Minibinder variants against a cupin domain

The target is a cupin type-2 domain-containing protein from unclassified Candidatus Rokubacteria.

Target sequence: MKWQVGQVLKSIEHRGGRVSLHFRHRDLEVMVVEVEGGSSLVDPSLWGRSSWHLVLQGQAAFHLGNTRWELLPEESVTVDSSTPYTIVNLSPERLRLLSIVRGGSPEVEGR

Starting binder sequence: SFTKEEIAAFASAVLKLKGRNTDILVPVSKEEAQEYGREILRRNPDVSVTVTEEQGAYVIRVRRR

Predicted complex (target, then binder):
């Protein structure tokens, strides 16, 4: 499946990266996360929500508290923590992730 | 956290995109990781699935035969 820019529902620009929401299905949101070469992404709106992140392009490090995981294309990680995490682009090229995140609103999940 | 059905759906989606392989890191117990692996195999009977421990978590390696 090919993602088209005109299909983006919402986009958030960060220093060093961008998070684009492409669509929602039930309580899951499908996003594309992009991180510039040599940069890191911190997006607190992703914390406190279970997520799955697949590397489509580039090489990533996920810093999950005291643990660090390096991912190559076709590798993925699940994050089920309220623990803050950072995504680091380990390559000079743009890092691109397919991310699926549970829950659209903390108020709904906090019931 | 994600259910075993959801993890298996993620694996199936990656296989459709690439047609070959995926590795999924899950910070769960060994028993849970093995259960996830069994569900992936159930949905995709033409793959092989192995579960290995790395850095206190589990990697589910999925390979087309």
């Amino acid at each position: 499946m090919k993602w088209q820019v005109g299909q983006v529902l919402k986009s958030i620009e960060h220093r060093g990266g961008r998070v684009s929401l492409h669509f929602r299905h039930r309580d899951l949101e499908v996003m594309v996360v992009e991180v510039e070469g040599g940069s890191s992404l911190v997006d607190p709106s992703l914390w406190g929500r279970s997520s799955w992140h697949l590397v489509l392009q580039g090489q990533a490090a996920f810093h999950l508290g005291n643990t660090r995981w390096e991912l190559l294309p076709e590798e993925s990680v699940t994050v089920d923590s309220s623990t803050p995490y950072t995504i680091v682009n380990l390559s000079p090229e743009r890092l691109r992730l397919l991310s699926i995140v549970r829950g659209g609103s903390p108020e709904v999940e906090g019931r | 956290s994600f259910t075993k059905e959801e993890i298996a759906a993620f694996a199936s989606a990656v296989l459709k995109l690439k047609g070959r392989n995926t590795d999924i890191l899950v910070p769960v117990s060994k028993e849970e990781a093995q259960e996830y692996g069994r569900e992936i195999l159930r949905r995709n009977p033409d793959v092989s699935v192995t579960v290995t421990e790395e850095q206190g978590a589990y990697v589910i390696r999925v390979r087309r035969r």

All structures and binding outcomes here are computer predictions, not measurements.

1. What does F10→M + R20→M + E54→D do to the starting binder? The variant ranks far worse, and the prediction cannot place it reliably on the target. Originally, F10 in the binder's first helix lies against the target's W52 and I100, its loop residue R20 grazes E74, and its E54 rests on W69. Trading a flat ring for flexible methionine may weaken the hydrophobic contact, but any of the replacements could be responsible.

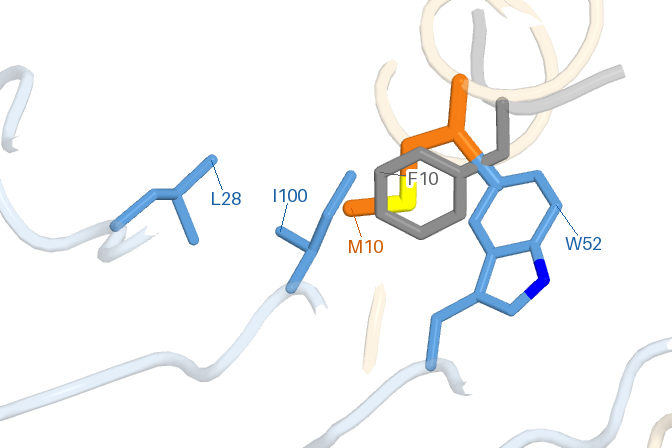
F10→M beside the target's L28, W52 and I100, with the old side chain gray, the new one orange and target residues blue. These views use one predicted model apiece and draw its polar contacts as dashes; the text goes by what most predictions agree on, which may be fewer bonds.

2. How does F10→W + K18→E + V26→M fare? It is a much poorer predicted binder than the starting design, with no dependable docked position. Tryptophan needs more room beside the target's W52 and I100, and the binder's K18, which lay against the target's acidic E74, becomes acidic itself. Crowding and repulsion are both plausible, while the binder's V26 had only a faint contact with the target's T78 to lose.

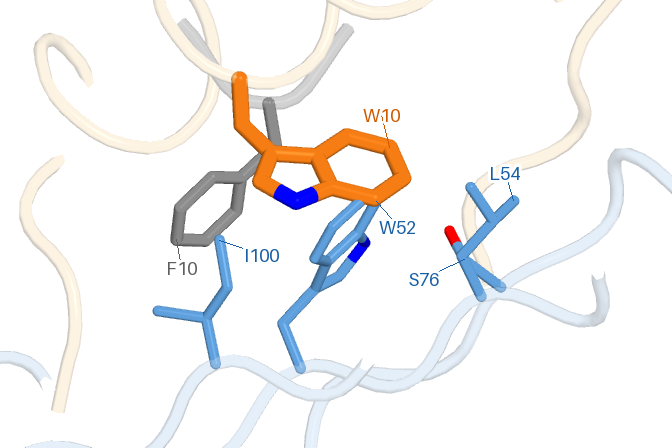
F10→W, laid onto the earlier design's pose, with the target's W52, L54, S76 and I100.

3. What comes of F2→L alone? The design ranks far worse than the start. F2, in the binder's opening loop, sits against the target's S50, S51 and W52, and with leucine the binding arrangement becomes uncertain. Leucine is hydrophobic too, so this spot seems to need something more, perhaps a broad aromatic face.

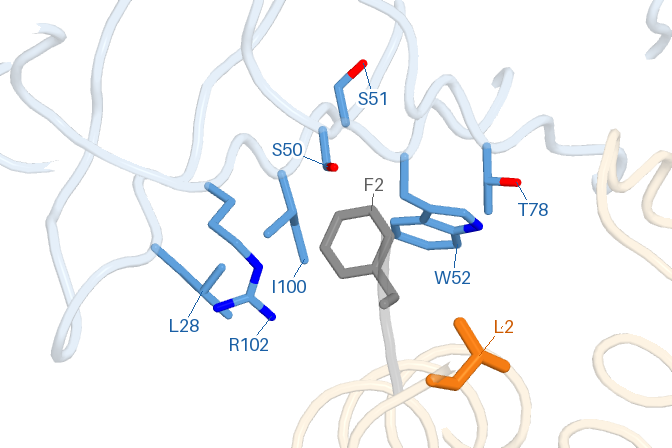
F2→L, laid onto the earlier design's pose, near the target's S50, S51, W52 and R102.

4. Where does V14→L + L25→E + E54→D leave the design? It ranks far below the start and has no trustworthy placement. The binder's V14 touched the target's W52 and L54, and its E54 touched W69. Its L25, in the first strand, lay against the target's W69 and V77 while making backbone hydrogen bonds to S76 and T78. Putting a charge on that hydrophobic surface is a likely cost, though it is not tested separately.

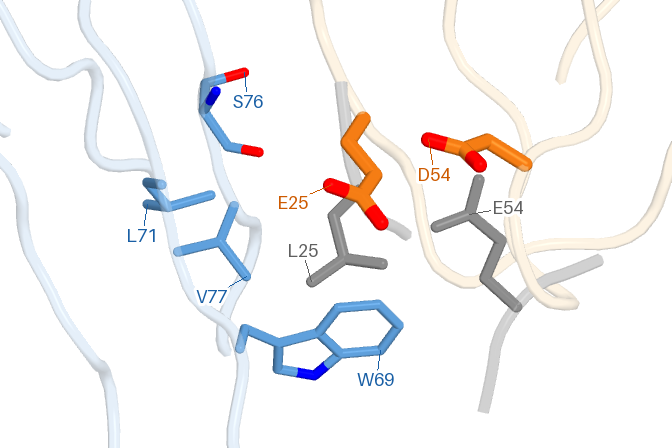
L25→E and E54→D with the target's W69, L71, S76 and V77.

5. And F2→T? This is a poorer predicted binder than the starting design, again without a reliable pose. Small, polar threonine probably cannot cover the target's S50, S51 and W52 as the ring does. Yet the drop is smaller than with leucine, which suggests that hydrophobicity alone does not decide this position.

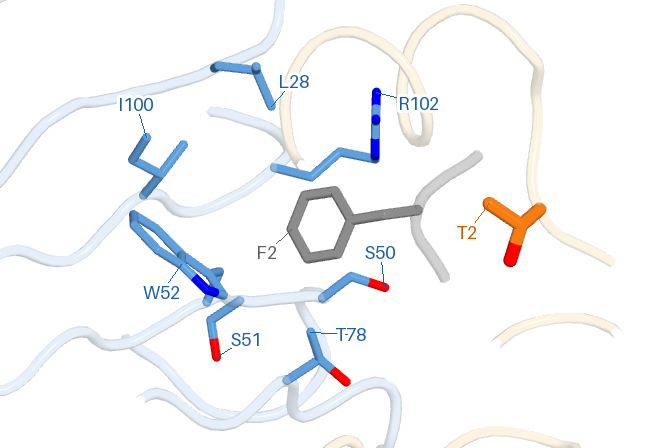
F2→T, laid onto the earlier design's pose, near the target's S50, S51, W52 and R102.

6. What is the effect of N21→E, in the binder's first strand? The ranking stays about the same, and the starting design is kept. Asparagine only brushes the target's E74, and glutamate brings a like charge close to it. Repulsion might be expected, but the flexible side chain may have enough room to soften it.

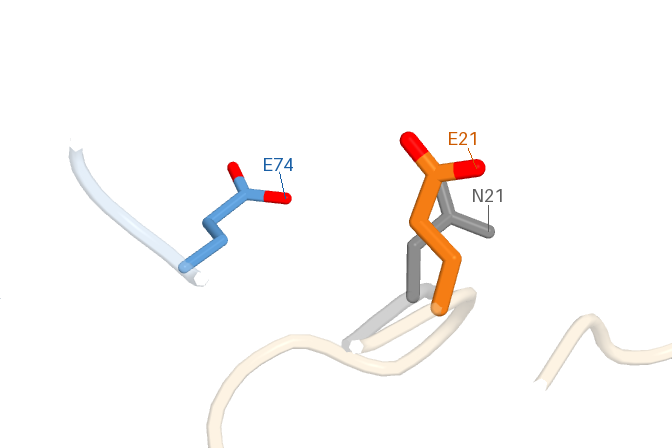
N21→E beside the target's E74.

7. How does E6→F + V14→I + P27→Y compare with the start? It ranks far worse, and its position on the target is unresolved. Phenylalanine cannot make the salt bridge that joins the binder's E6 to the target's R102. The variant also enlarges the binder's V14, next to the target's W52 and L54, and swaps compact P27, which rests on the target's T78, for a bulky ring. Their separate effects are unknown.

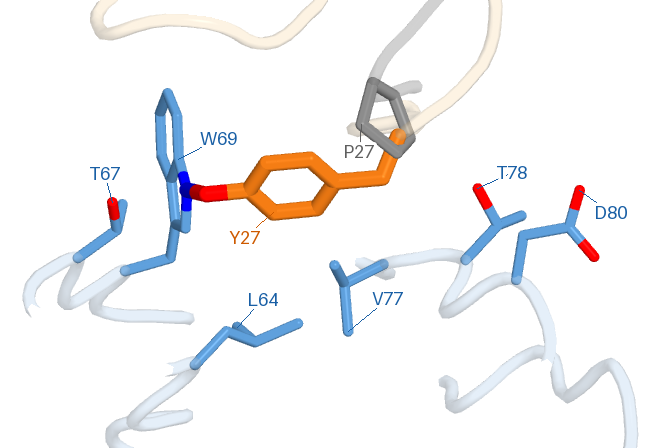
P27→Y among the target's W69, V77, T78 and D80.

8. What happens with F2→Y + E6→W + V14→I? The result is a much poorer predicted binder than the start, with no convincing pose. The binder's ring beside the target's S50, S51 and W52 gains a hydroxyl, the salt bridge to the target's R102 is given up, and isoleucine again replaces V14. Those last two changes echo the previous variant, making them suspects without isolating either.

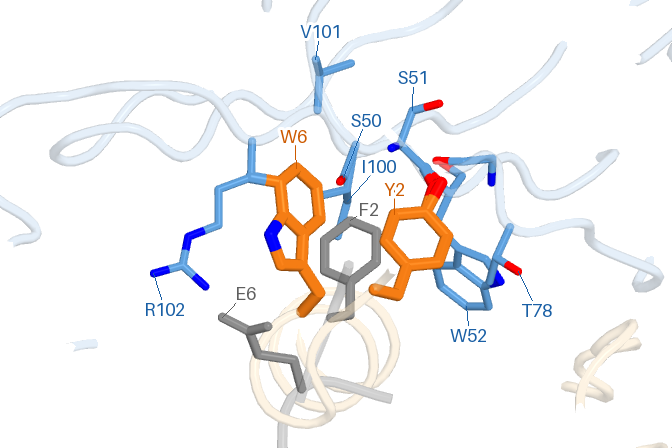
F2→Y and E6→W near the target's S50, S51, W52, I100 and R102.

9. What does F10→A + I24→R + P27→Q bring? The variant ranks far below the starting design and cannot be docked with confidence. Alanine removes the binder's ring from the target's W52 and I100, probably leaving a gap. Arginine adds a charge where the binder's I24 skimmed the target's W52 and S76, and glutamine replaces the rigid proline against the target's T78. Each could contribute.

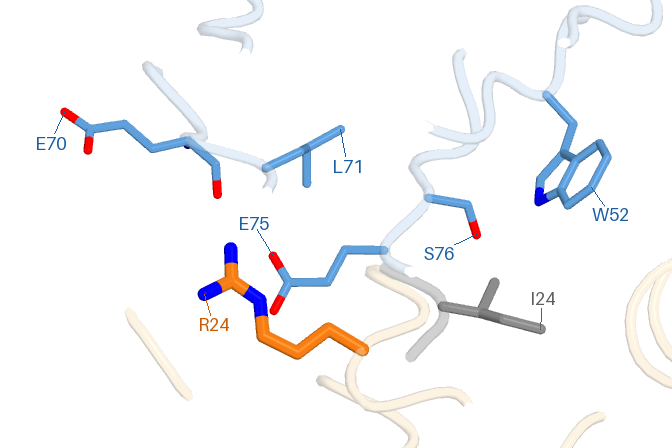
I24→R, laid onto the earlier design's pose, with the target's W52, E75 and S76.

10. What about F10→Y by itself? It ranks far worse than the start, and the predicted complex becomes unreliable. The only addition is a hydroxyl on the binder ring that meets the target's W52 and I100. In this particular design, that nonpolar patch may have no easy way to accommodate a polar tip.

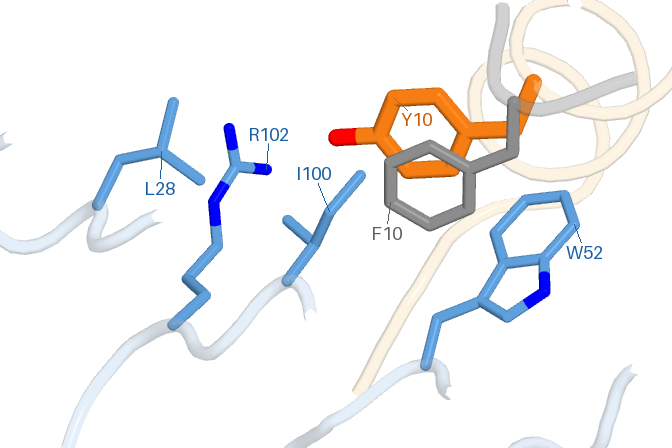
F10→Y beside the target's L28, W52, I100 and R102.

11. How does Q55→R, in a binder loop, turn out? It is a far better predicted binder than the start and becomes the best design so far. Glutamine hydrogen-bonds to the backbone of the target's R68 and leans on W69. Arginine keeps the hydrogen bond, but neither it nor the binder's E54 holds a steady contact with W69. A long, positively charged donor may suit that backbone site, although the contacts do not account for so large a gain.

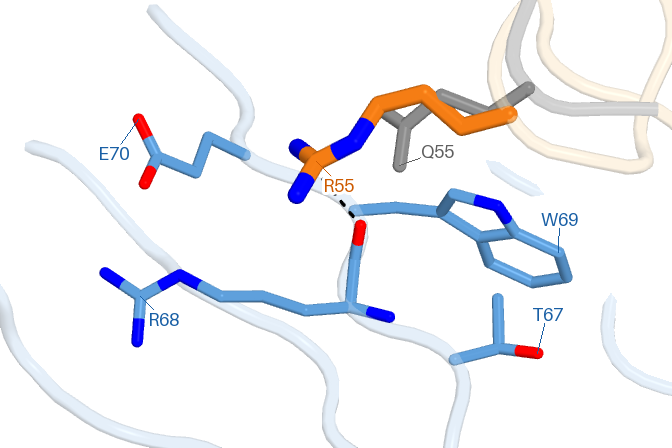
Q55→R with the target's T67, R68, W69 and E70.

12. With R55 in place, what does K18→F + E54→K do? It ranks far worse than the best design so far and is dropped. Neither binder position has a steady target contact beforehand. Afterwards, F18 lies against the target's L54, L56 and E74, and K54 against W69. These look like useful additions, so the contacts leave the loss unexplained.

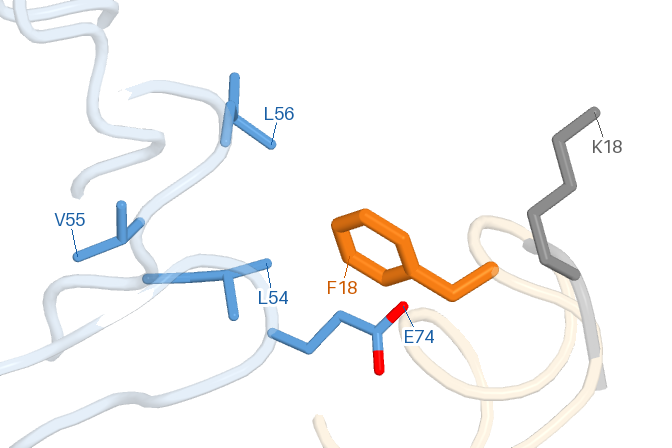
K18→F beside the target's L54, V55, L56 and E74.

13. How does R20→L + I24→T perform? It ranks far below the best design so far, with no well-defined placement. The binder's R20 only grazed the target's E74, and its I24 lightly touched W52, S76 and T78. Such slight contacts explain little, though losing a positive charge near E74, or hydrophobic support for the binder's first strand, might matter.

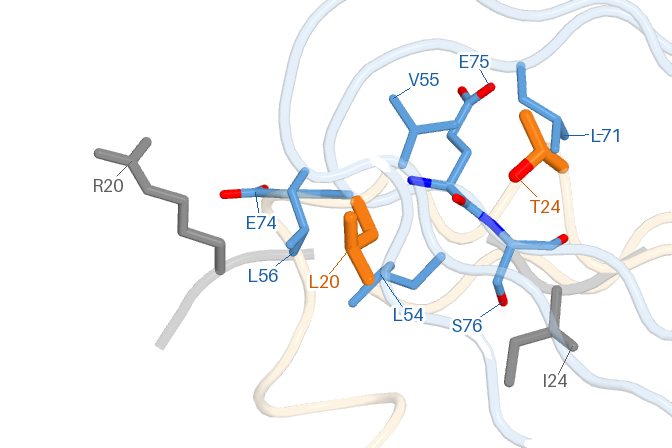
R20→L and I24→T, laid onto the earlier design's pose, near the target's L54, E74, E75 and S76.

14. What follows from F2→W + F10→Y + D23→Y? This is a much poorer predicted binder than the best design so far, and its pose is uncertain. The binder's F2 was nestled against the target's S50, S51, W52 and R102, its F10 against W52 and I100, and its D23 paired backbones with S76, close to acidic E75. All the new side chains are larger, so crowding is possible, and F10→Y has already been costly alone.

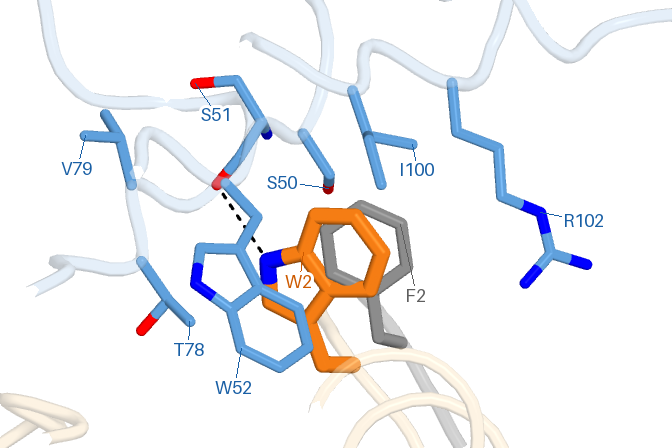
F2→W among the target's S50, S51, W52, T78 and R102.

15. What is the outcome of D23→S + E54→K? The variant ranks better and is carried forward, with R55, as the best design so far. Serine removes the binder's negative charge beside the target's E75, keeps the backbone pairing with S76 and adds pairing with E74. The binder's K54 reaches the target's W69, where glutamate had no steady contact. Less repulsion and fuller strand pairing could explain the gain, but the credit belongs to both replacements together.

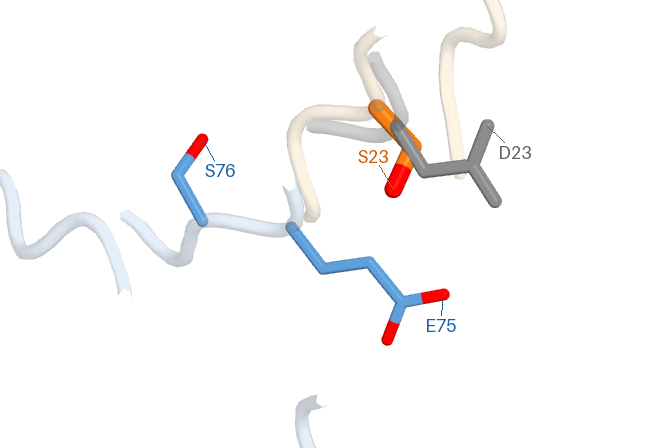
D23→S beside the target's E75 and S76.

16. What does V47→A do in the binder's second strand? It ranks worse than the best design so far, so valine stays. Neither side chain has a steady contact with the target. Elsewhere, the binder's F2 gains contact with the target's R102, while its K18 loses contact with E74. The effect is presumably indirect, perhaps because alanine favors strands less and supports the binder's fold less well.

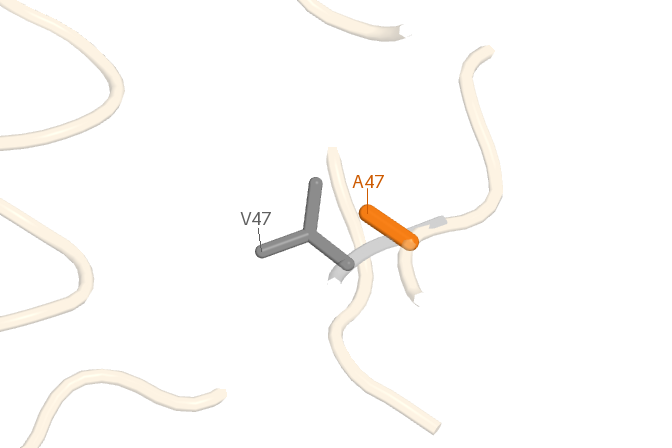
V47→A, with no target residue close enough to be drawn.

17. How does V14→G + K18→F + N21→R compare? It is a better predicted binder and becomes the best design so far, keeping S23, K54 and R55. The binder's V14 lay against the target's W52 and L54, whereas glycine only grazes L54. The binder's F18 extends lysine's contact with E74 to the target's L54, L56 and P73, and its R21 turns a faint touch on E74 into a salt bridge. F18 and K54 were both in variant 12, so their surroundings seem to matter. Glycine, one helical turn away, may make room for the ring, but no variant tests that alone.

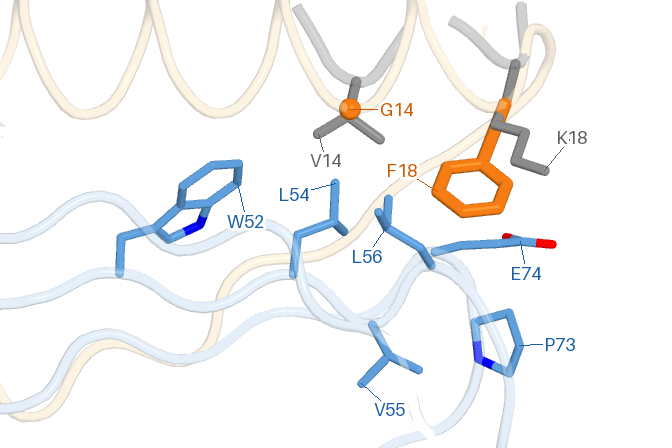
K18→F and V14→G with the target's W52, L54, L56, P73 and E74.

18. What does F2→Y + F10→Y change? It ranks about level with the best design so far and is not adopted. The binder's Y2 keeps contact with the target's S50, trades packing against S51 and R102 for T78, and hydrogen-bonds to the backbones of S51 and V79. Meanwhile, the binder's S1 loses its hydrogen bond to the target's S50. The binder's Y10 meets W52 and I100 just as phenylalanine did, so its earlier cost appears to depend on the rest of the design.

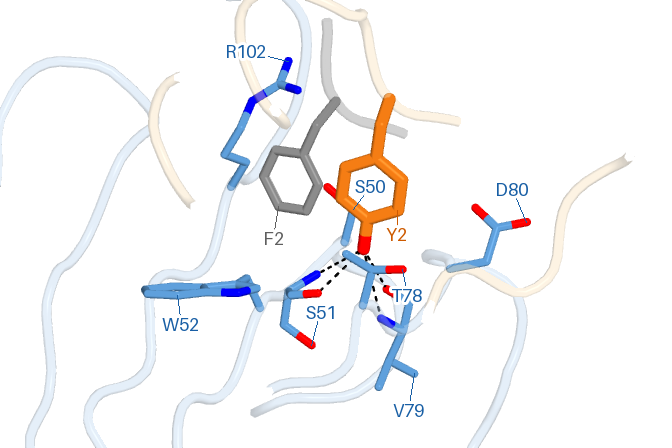
F2→Y near the target's S50, S51, T78, V79 and R102.

The best design overall is variant 17, which carries V14→G + K18→F + N21→R + D23→S + E54→K + Q55→R. It ranks far better than the start, and its interface is predicted with confidence.

Final binder sequence: SFTKEEIAAFASAGLKLFGRRTSILVPVSKEEAQEYGREILRRNPDVSVTVTEKRGAYVIRVRRR

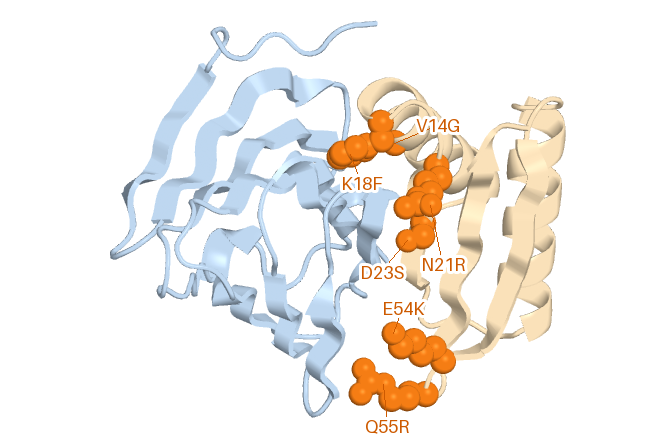
The whole final complex, with the target pale blue, the binder pale orange and the side chains that differ from the start as orange spheres.

What does this target want from a binder? The predictions favor a strand, binder positions 22 to 25, that hydrogen-bonds along the target's E74, S76 and T78, with hydrophobic L25 against W69 and V77 and P27 against T78. Near the target's acidic E74 and E75, they favor positive R21 and small, neutral S23, each introduced alongside other replacements.

They also favor aromatic rings at binder position 2 against the target's S50, S51 and R102, at 10 against W52 and I100, and at 18 against L54, L56 and P73, the last in company with G14. The binder's E6 supplies a salt bridge to the target's R102. Around the target's R68 and W69, the binder's R55 gives the clearest single gain, and in the final complex it joins K54 and A57 against W69.

The predictions argue against leucine or threonine at binder position 2 and alanine at 47. Phenylalanine is the safer choice at 10, since tyrosine is tolerated only in the final design, together with Y2. Losing the acid at 6, enlarging 14 and placing a charge at 25 also look risky, though each is seen only in combination. Extra contacts alone do not ensure a better predicted binder.